Q: What is the target?

A: It is CheX from Pseudobacteroides, a putative chemotaxis phosphatase. The binder is an 87-residue helical minibinder. Every structure and binding effect discussed here comes from computation, not measurement.

Q: These are the starting sequences.

Target: MRAEAKTSMTVLHHCFVEALCEAVEKMTGFCVCETSKDCEIKSTDISGAMILSGERNALFVVSVSRKTALNLISFMVGEDADHLSEEELSDGISELVNMAAGIAKIKLLDSDKKFNLSSPFAVTGDNIRITVKKHIERYEYTIGCEDVVLGIGIFYF

Binder: GERERERRRERERLIERRQAPTLNGKARREFYEKYGEDLEEALRVAEEFEENPEKASEFELARENPGLWRLLIRAIKRKLREKIEER

Here is the predicted structure of the unmutated complex.
Amino acid sequence: MRAEAKTSMTVLHHCFVEALCEAVEKMTGFCVCETSKDCEIKSTDISGAMILSGERNALFVVSVSRKTALNLISFMVGEDADHLSEEELSDGISELVNMAAGIAKIKLLDSDKKFNLSSPFAVTGDNIRITVKKHIERYEYTIGCEDVVLGIGIFYF
Amino acid sequence: GERERERRRERERLIERRQAPTLNGKARREFYEKYGEDLEEALRVAEEFEENPEKASEFELARENPGLWRLLIRAIKRKLREKIEER
């Protein structure tokens, strides 16, 4: 039997980027792609996250401004942004993370990268920043279009 | 005010950029196809599905993505209440 192909970290991480783009389209209808711009999410107001458990443990994080969250969730549920509560925004971002992580896991079923998914959770606030010690490996990506921008973080512990 | 007008314009632009049907759109149509003829019954059913999500197993979205289903059923419930009040 042929040994499983060794999946590079770059390939692994881009499966998550692609998976998030797919999740955004399926749940909201926005067509987004990875942007080459240094898109800094300077005003991160909601971060959805999941723990990835496997050979290495990682935190998969999706971070958005409140404006982006309003755009995403209003289309996700078919409701005017004015009617959305903070709980609904954080719940919607959590479900987006959950779908993205599930899609990524399916994309990686035939690879040597095996992992389990935690339940999703969300952190909310005004202008949240994630700061880690220097030894923590972190990888960051951005997806978006003119109207929504989402930051992706993968942190290895 | 001006903030509301800006949000309305932005939403109209975003609607024009939509390119694919969504999971929520499919589930919303299925719900109204099944229960939409009687607004009061539809509201009662939506309230039941929100309170007891396991009873919505006839809907694929409720089985496959229960968190997304819960968000959708709350929005449906709000809309049904608005329609009933307007009559």

Where does the binder sit?

A: It covers a mostly helical surface of the target that includes hydrophobic Met27, Phe75, Met76, Val77 and Met99, and acidic Glu79, Asp80, Glu88 and Asp91. The binder mainly uses its first and fifth helices and the start of its second. Each mutant is built on, and compared with, the current lead, the best design so far.

Q: Binder Arg70 forms a salt bridge with target Asp91. Does R70M make the binder bind better?

A: No, predicted binding stays about the same. Methionine finds no lasting partner, so the bridge appears dispensable. The starting design remains the current lead.

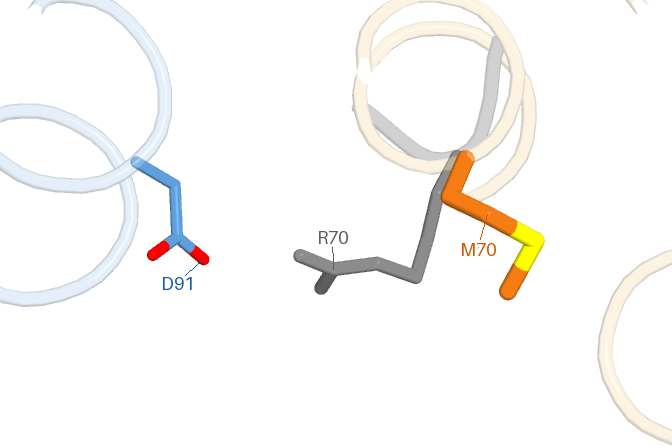
R70M beside target Asp91, with the old side chain gray, the new one orange and target residues blue. Throughout, dashed lines are the polar contacts of just the one model drawn; the text counts only contacts that most of the models share.

Q: Binder Leu71 rests against target Asp91, and binder Arg78 pairs with target Glu79 and Glu88. What is the expected effect of L71N+R78H?

A: It is expected to diminish binding greatly, and the mutant cannot be placed reliably on the target. Giving up a nonpolar contact and a positive charge together may be too much, though neither mutation can be blamed alone. Both are dropped.

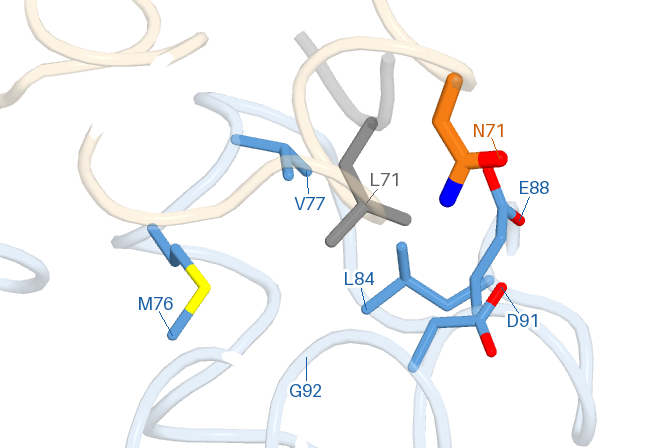
L71N laid onto the earlier pose, near target Met76, Val77, Leu84, Glu88, Asp91 and Gly92.

Q: Binder Ile15 lies against target Phe75, while binder Asn65, in a loop, grazes target Met99. Does I15R+N65R cost us anything?

A: No, it gains predicted binding and becomes the current lead. Arg15 keeps the Phe75 contact, and Arg65 settles against Met99. Arginine's long stem can cover nonpolar surface, and its charge may suit this acidic target, but the credit belongs to the pair.

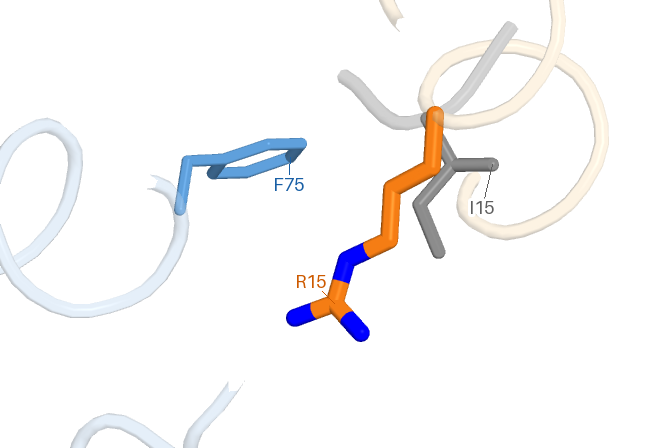
I15R beside target Phe75.

Q: Binder Glu82, on the fifth helix, has no stable contact with the target. Would E82R hurt the binder's grip?

A: No, it is predicted to improve it. Arg82 forms a salt bridge with target Glu79 and lies against target His83, hydrogen-bonding to it. Replacing a negative charge with a positive one near an acidic loop probably helps. This is now the current lead.

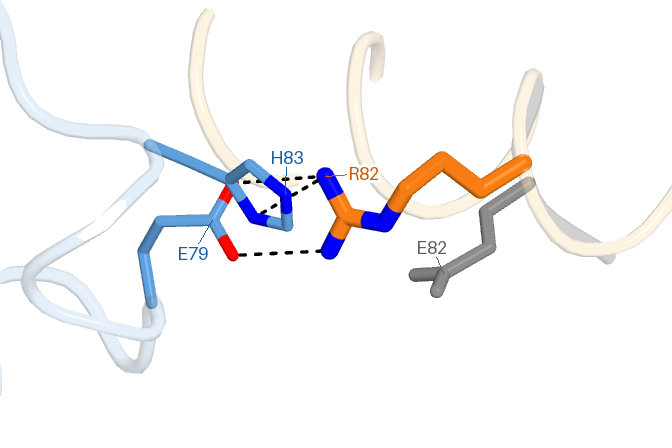
E82R with target Glu79 and His83.

Q: Binder Asn24, early in the second helix, touches target Met76 and hydrogen-bonds to its backbone. Is the interaction likely to be reinforced by N24L?

A: Yes, the predictions show it reinforced, and the mutation is carried forward. Leucine gives up the hydrogen bond but nestles against both Met76 and Val77 of the target. Burying these hydrophobic side chains seems worth more than the polar contact.

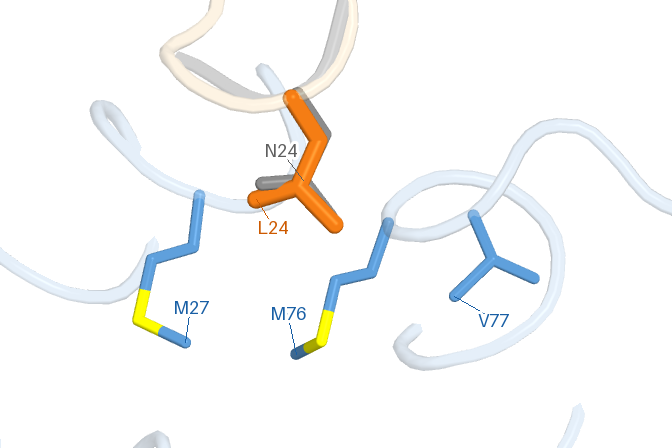
N24L with target Met27, Met76 and Val77.

Q: Binder Ala20 only brushes target Glu25 and Gly29. Does A20F improve binding?

A: No, computed binding is about the same, so the current lead stays. The ring finds nothing to settle on, and extra hydrophobic bulk presumably offers little without a surface to cover.

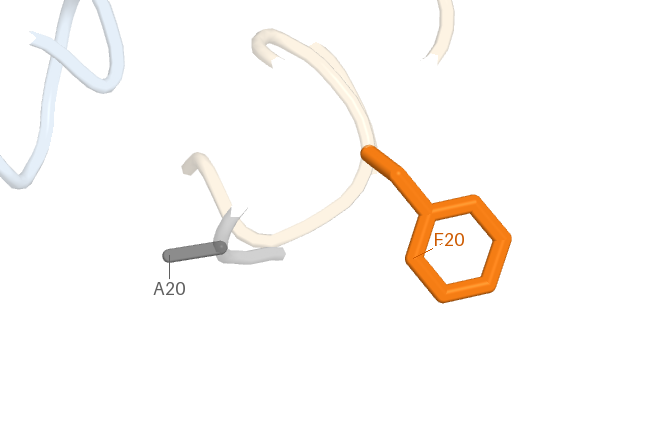
A20F, with the old binder laid onto the new pose and no target residue close enough to draw.

Q: Binder Gln19, on the first helix, makes no persistent target contact. What should we expect from Q19M?

A: It is expected to enhance binding, and the mutant becomes the current lead. Met19 reaches target Val77 and Gly78, plausibly extending the hydrophobic patch beside binder Leu24. Other contacts shift too: binder Arg8 gains salt bridges with target Asp80 and Asp82, while binder Leu14 and Arg17 leave target Asp147. The gain may therefore go beyond methionine's own contacts.

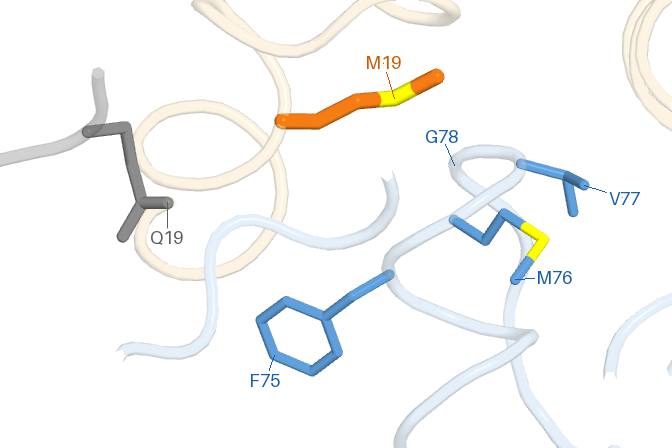
Q19M, with the old binder laid onto the new pose, near target Phe75, Met76, Val77 and Gly78.

Q: Binder Arg15 now runs along target Ser74, Phe75, Gly78 and Glu79 and pairs with Asp80. Binder Arg82 holds target Glu79 and His83. Is there a cost to reverting both with R15I+R82E?

A: No, predicted binding holds. Ile15 still touches Phe75 and Gly78, while Glu82 only skims His83, and both positions lose their salt bridges. The contacts do not explain why this is tolerated when E82R helped earlier; its value may depend on the surrounding sequence. The current lead keeps both arginines.

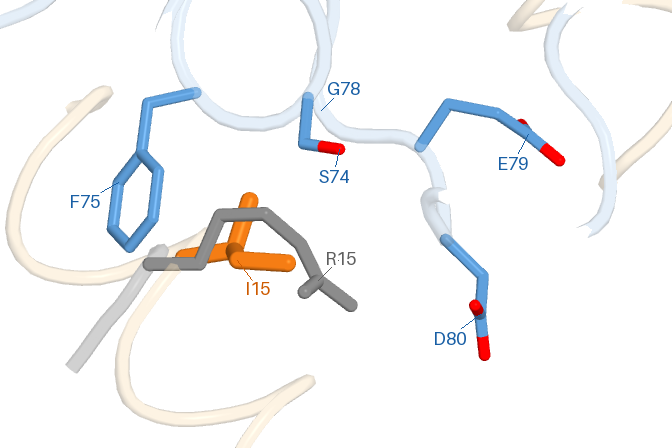
R15I with target Ser74, Phe75, Gly78, Glu79 and Asp80.

Q: Binder Met19 sits against target Val77 and Gly78. Would M19V hurt the grip?

A: Yes, it is predicted to weaken binding, so methionine stays. Valine touches target Phe75 instead, and binder Leu14 loses its own contact with that ring. A short, branched side chain apparently lacks the reach needed here.

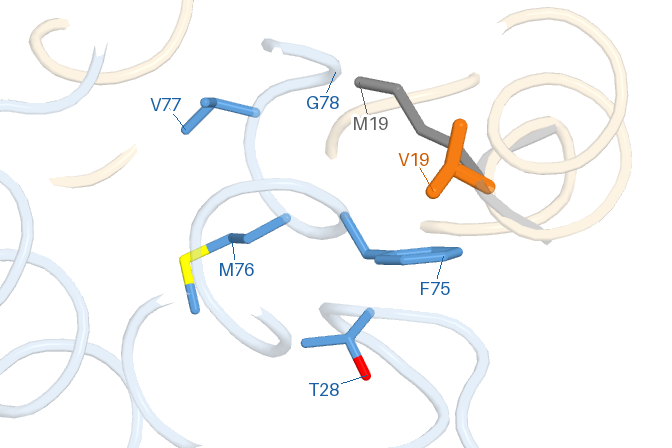
M19V near target Thr28, Phe75, Met76, Val77 and Gly78.

Q: Binder Leu14 leans on target Phe75. Is L14R likely to reinforce the interaction?

A: No, the modelled interaction is left much as it is, and the mutation is not kept. Arg14 makes only glancing contact with Phe75, suggesting that leucine contributes little there, perhaps because binder Arg15 and Arg18 also cover the ring.

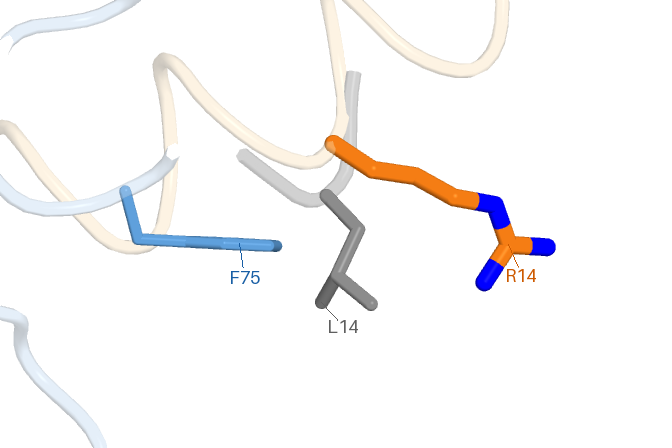
L14R beside target Phe75.

Q: With binder Leu14 on target Phe75, and binder Leu24 on target Met76 and Val77, does L14Y+L24F bind better?

A: No, it is predicted to bind worse and is set aside. Tyr14 still meets Phe75, and Phe24 adds target Met27 to its partners, while binder Arg18 loses target Phe30. The larger rings may disturb the fit, but their separate effects are unknown.

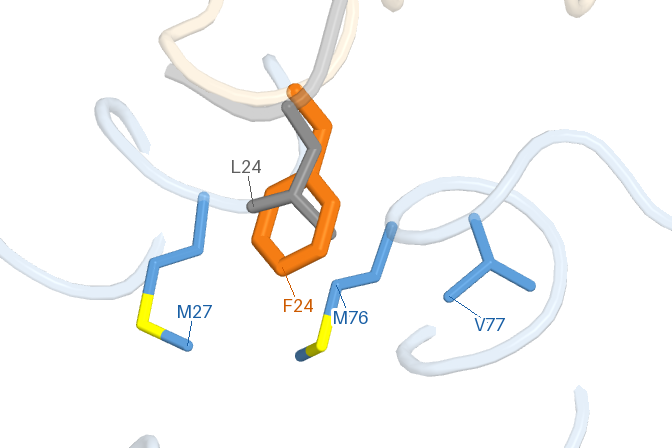
L24F with target Met27, Met76 and Val77.

Q: Binder Ala75, on the fifth helix, touches target Val77. What is the expected effect of A75V?

A: It is expected to have essentially no effect, and alanine stays. Valine keeps Val77 and also reaches target Glu79, while binder Leu71 trades target Asp91 for Val77. There seems to be room for a little more bulk, but no reward for it.

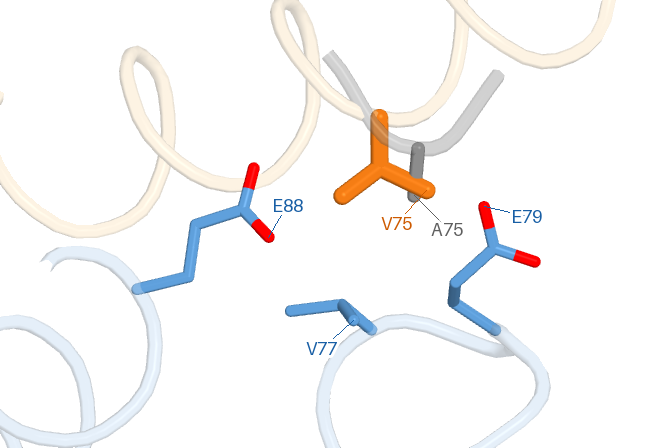
A75V near target Val77, Glu79 and Glu88.

Q: Binder Arg78 bridges target Glu79 and Glu88. Does R78H on its own cost us anything?

A: Yes, some predicted binding is lost, so arginine stays. Histidine, shorter and mostly uncharged, forms neither salt bridge and hardly reaches Glu88. A long positive side chain appears to matter between these acids. The drop is smaller than with L71N+R78H, hinting that Leu71 matters too, although that mutant had a different parent.

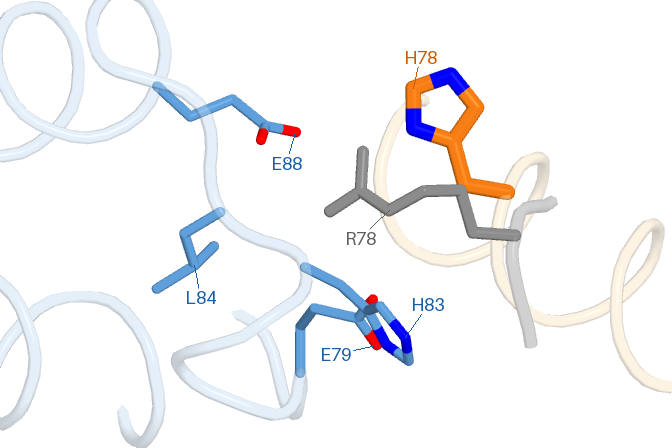
R78H near target Glu79, His83, Leu84 and Glu88.

Q: Binder Arg11 hydrogen-bonds to target Asn71, and binder Lys79 to the backbone of target Gly78. Would R11E+K79F hurt the grip?

A: Yes, it is predicted to weaken binding severely, and neither mutation is kept. Glu11 puts a negative charge near target Asp80, Phe79 has no firm partner, and binder Arg8 loses its bridges to target Asp80 and Asp82. Repulsion is a plausible cause, but losing the lysine could matter as well.

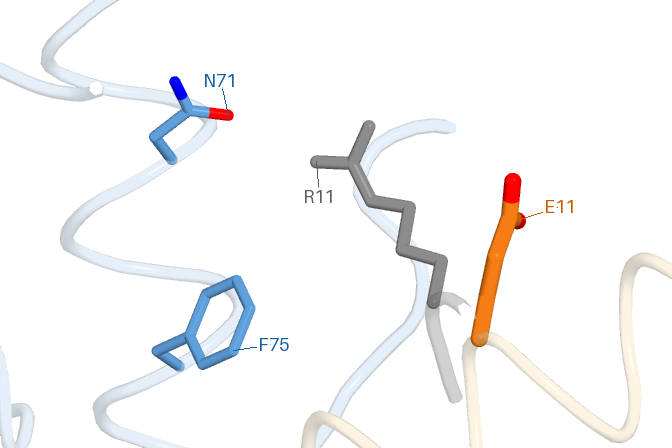
R11E near target Asn71 and Phe75.

Q: Back to binder Ala75, against target Val77. Is the interaction likely to be reinforced by A75Y?

A: No, the predictions show it badly undermined, so alanine stays. Tyrosine contacts target Val77, Gly78 and Glu79 and hydrogen-bonds to the Gly78 backbone. Yet binder Leu71 and Arg74 come away from target Glu88, and binder Leu14 from target Phe75. Where valine fits, a large ring probably pushes the binder out of position.

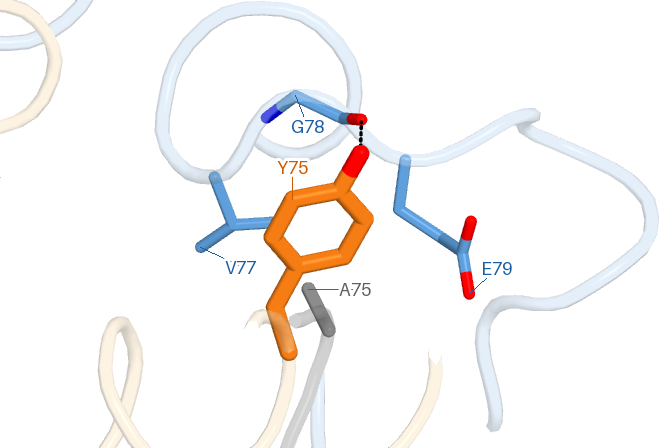
A75Y with target Val77, Gly78 and Glu79.

Q: Binder Arg15 lines target Ser74, Phe75, Gly78 and Glu79 and forms a salt bridge with Asp80. Does R15Y improve binding?

A: No, computed binding is worse, and arginine stays. Tyrosine touches the same residues, with a hydrogen bond to Asp80 replacing the bridge. Binder Arg8 loses its salt bridges, and binder Leu24 slips off target Val77. Since isoleucine is tolerated here alongside R82E, the rigid ring may be more of a problem than the missing charge.

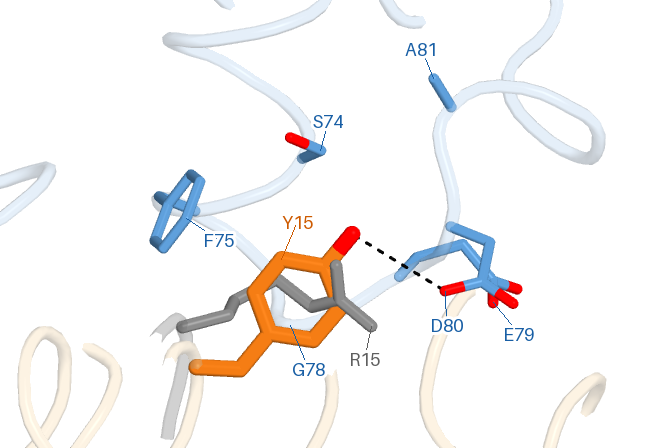
R15Y with target Ser74, Phe75, Gly78, Glu79, Asp80 and Ala81.

Q: Binder Met19 covers target Val77 and Gly78. What is expected of M19W?

A: It is expected to diminish binding, so it is dropped. Tryptophan spreads from target Phe75 through Gly78 and hydrogen-bonds to the backbone of Phe75 and Met76, but binder Leu14 loses Phe75. With valine also worse, this spot seems to prefer a long, slim, flexible side chain.

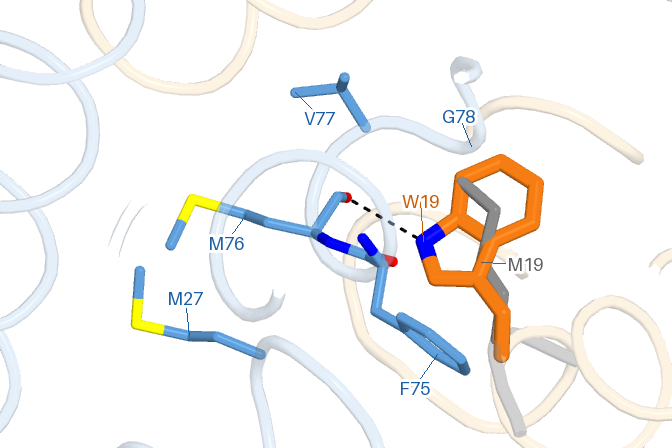
M19W near target Met27, Phe75, Met76, Val77 and Gly78.

Q: Binder Arg11 donates a hydrogen bond to target Asn71. Does R11N cost anything?

A: No, predicted binding holds, and the current lead is unchanged. Asn11 has no consistent target contact, so the hydrogen bond looks expendable. The large loss with R11E+K79F thus more likely reflects the added negative charge, the mutation at binder position 79, or both.

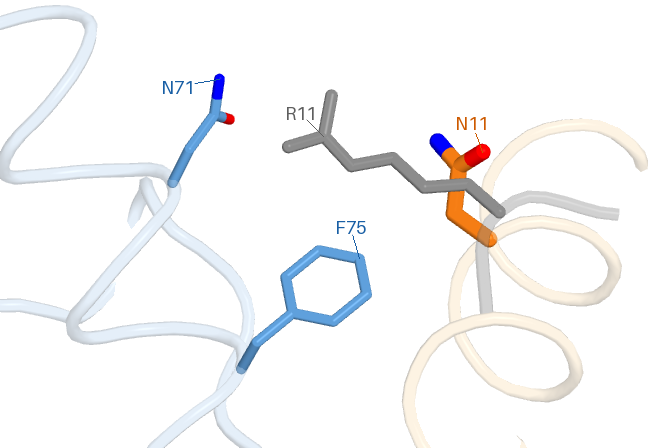
R11N near target Asn71 and Phe75.

Q: Which design comes out best overall?

A: The one carrying I15R+Q19M+N24L+N65R+E82R. It is predicted to bind far better than the start, with a confidently modelled interface.

Its sequence is: GERERERRRERERLRERRMAPTLLGKARREFYEKYGEDLEEALRVAEEFEENPEKASEFELARERPGLWRLLIRAIKRKLRRKIEER

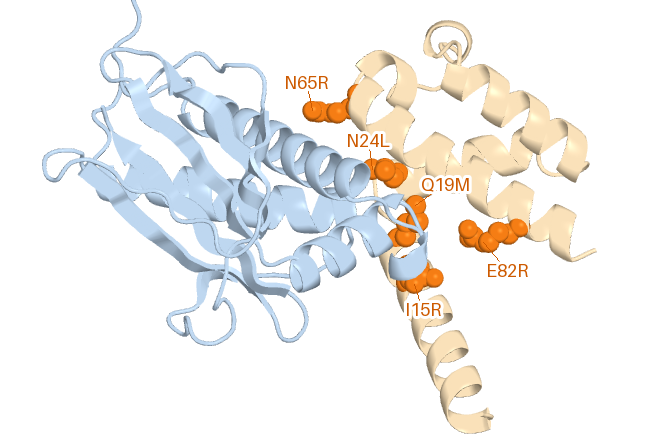
The final complex, with the target pale blue, the binder pale orange and side chains that differ from the start as orange spheres.

Q: What does this target want from a binder?

A: The predictions favor well-fitted hydrophobic side chains over the target's stretch from Phe75 to Gly78: on the binder, flexible methionine at 19, leucine at 24 and a small residue, alanine or valine, at 75. In the best design, binder Thr22, Leu23 and Leu68 also hold the region around target Lys26 and Met27, while Leu71 rests on target Glu88 and Asp91.

Around this core, they favor positive charge facing the target's acids, most clearly binder Arg78 between target Glu79 and Glu88. Binder Arg82 helps when introduced, as do Arg15 and Arg65 as a pair, though 15 and 82 can later revert together without predicted loss. Binder positions 11, 14, 20 and 70 each tolerate a substitution.

They disfavor large rings at binder positions 15, 19 and 75, shorter side chains like valine at 19 or histidine at 78, and possibly negative charge near target Asp80. Extra contacts seem to help only when the rest of the interface still fits.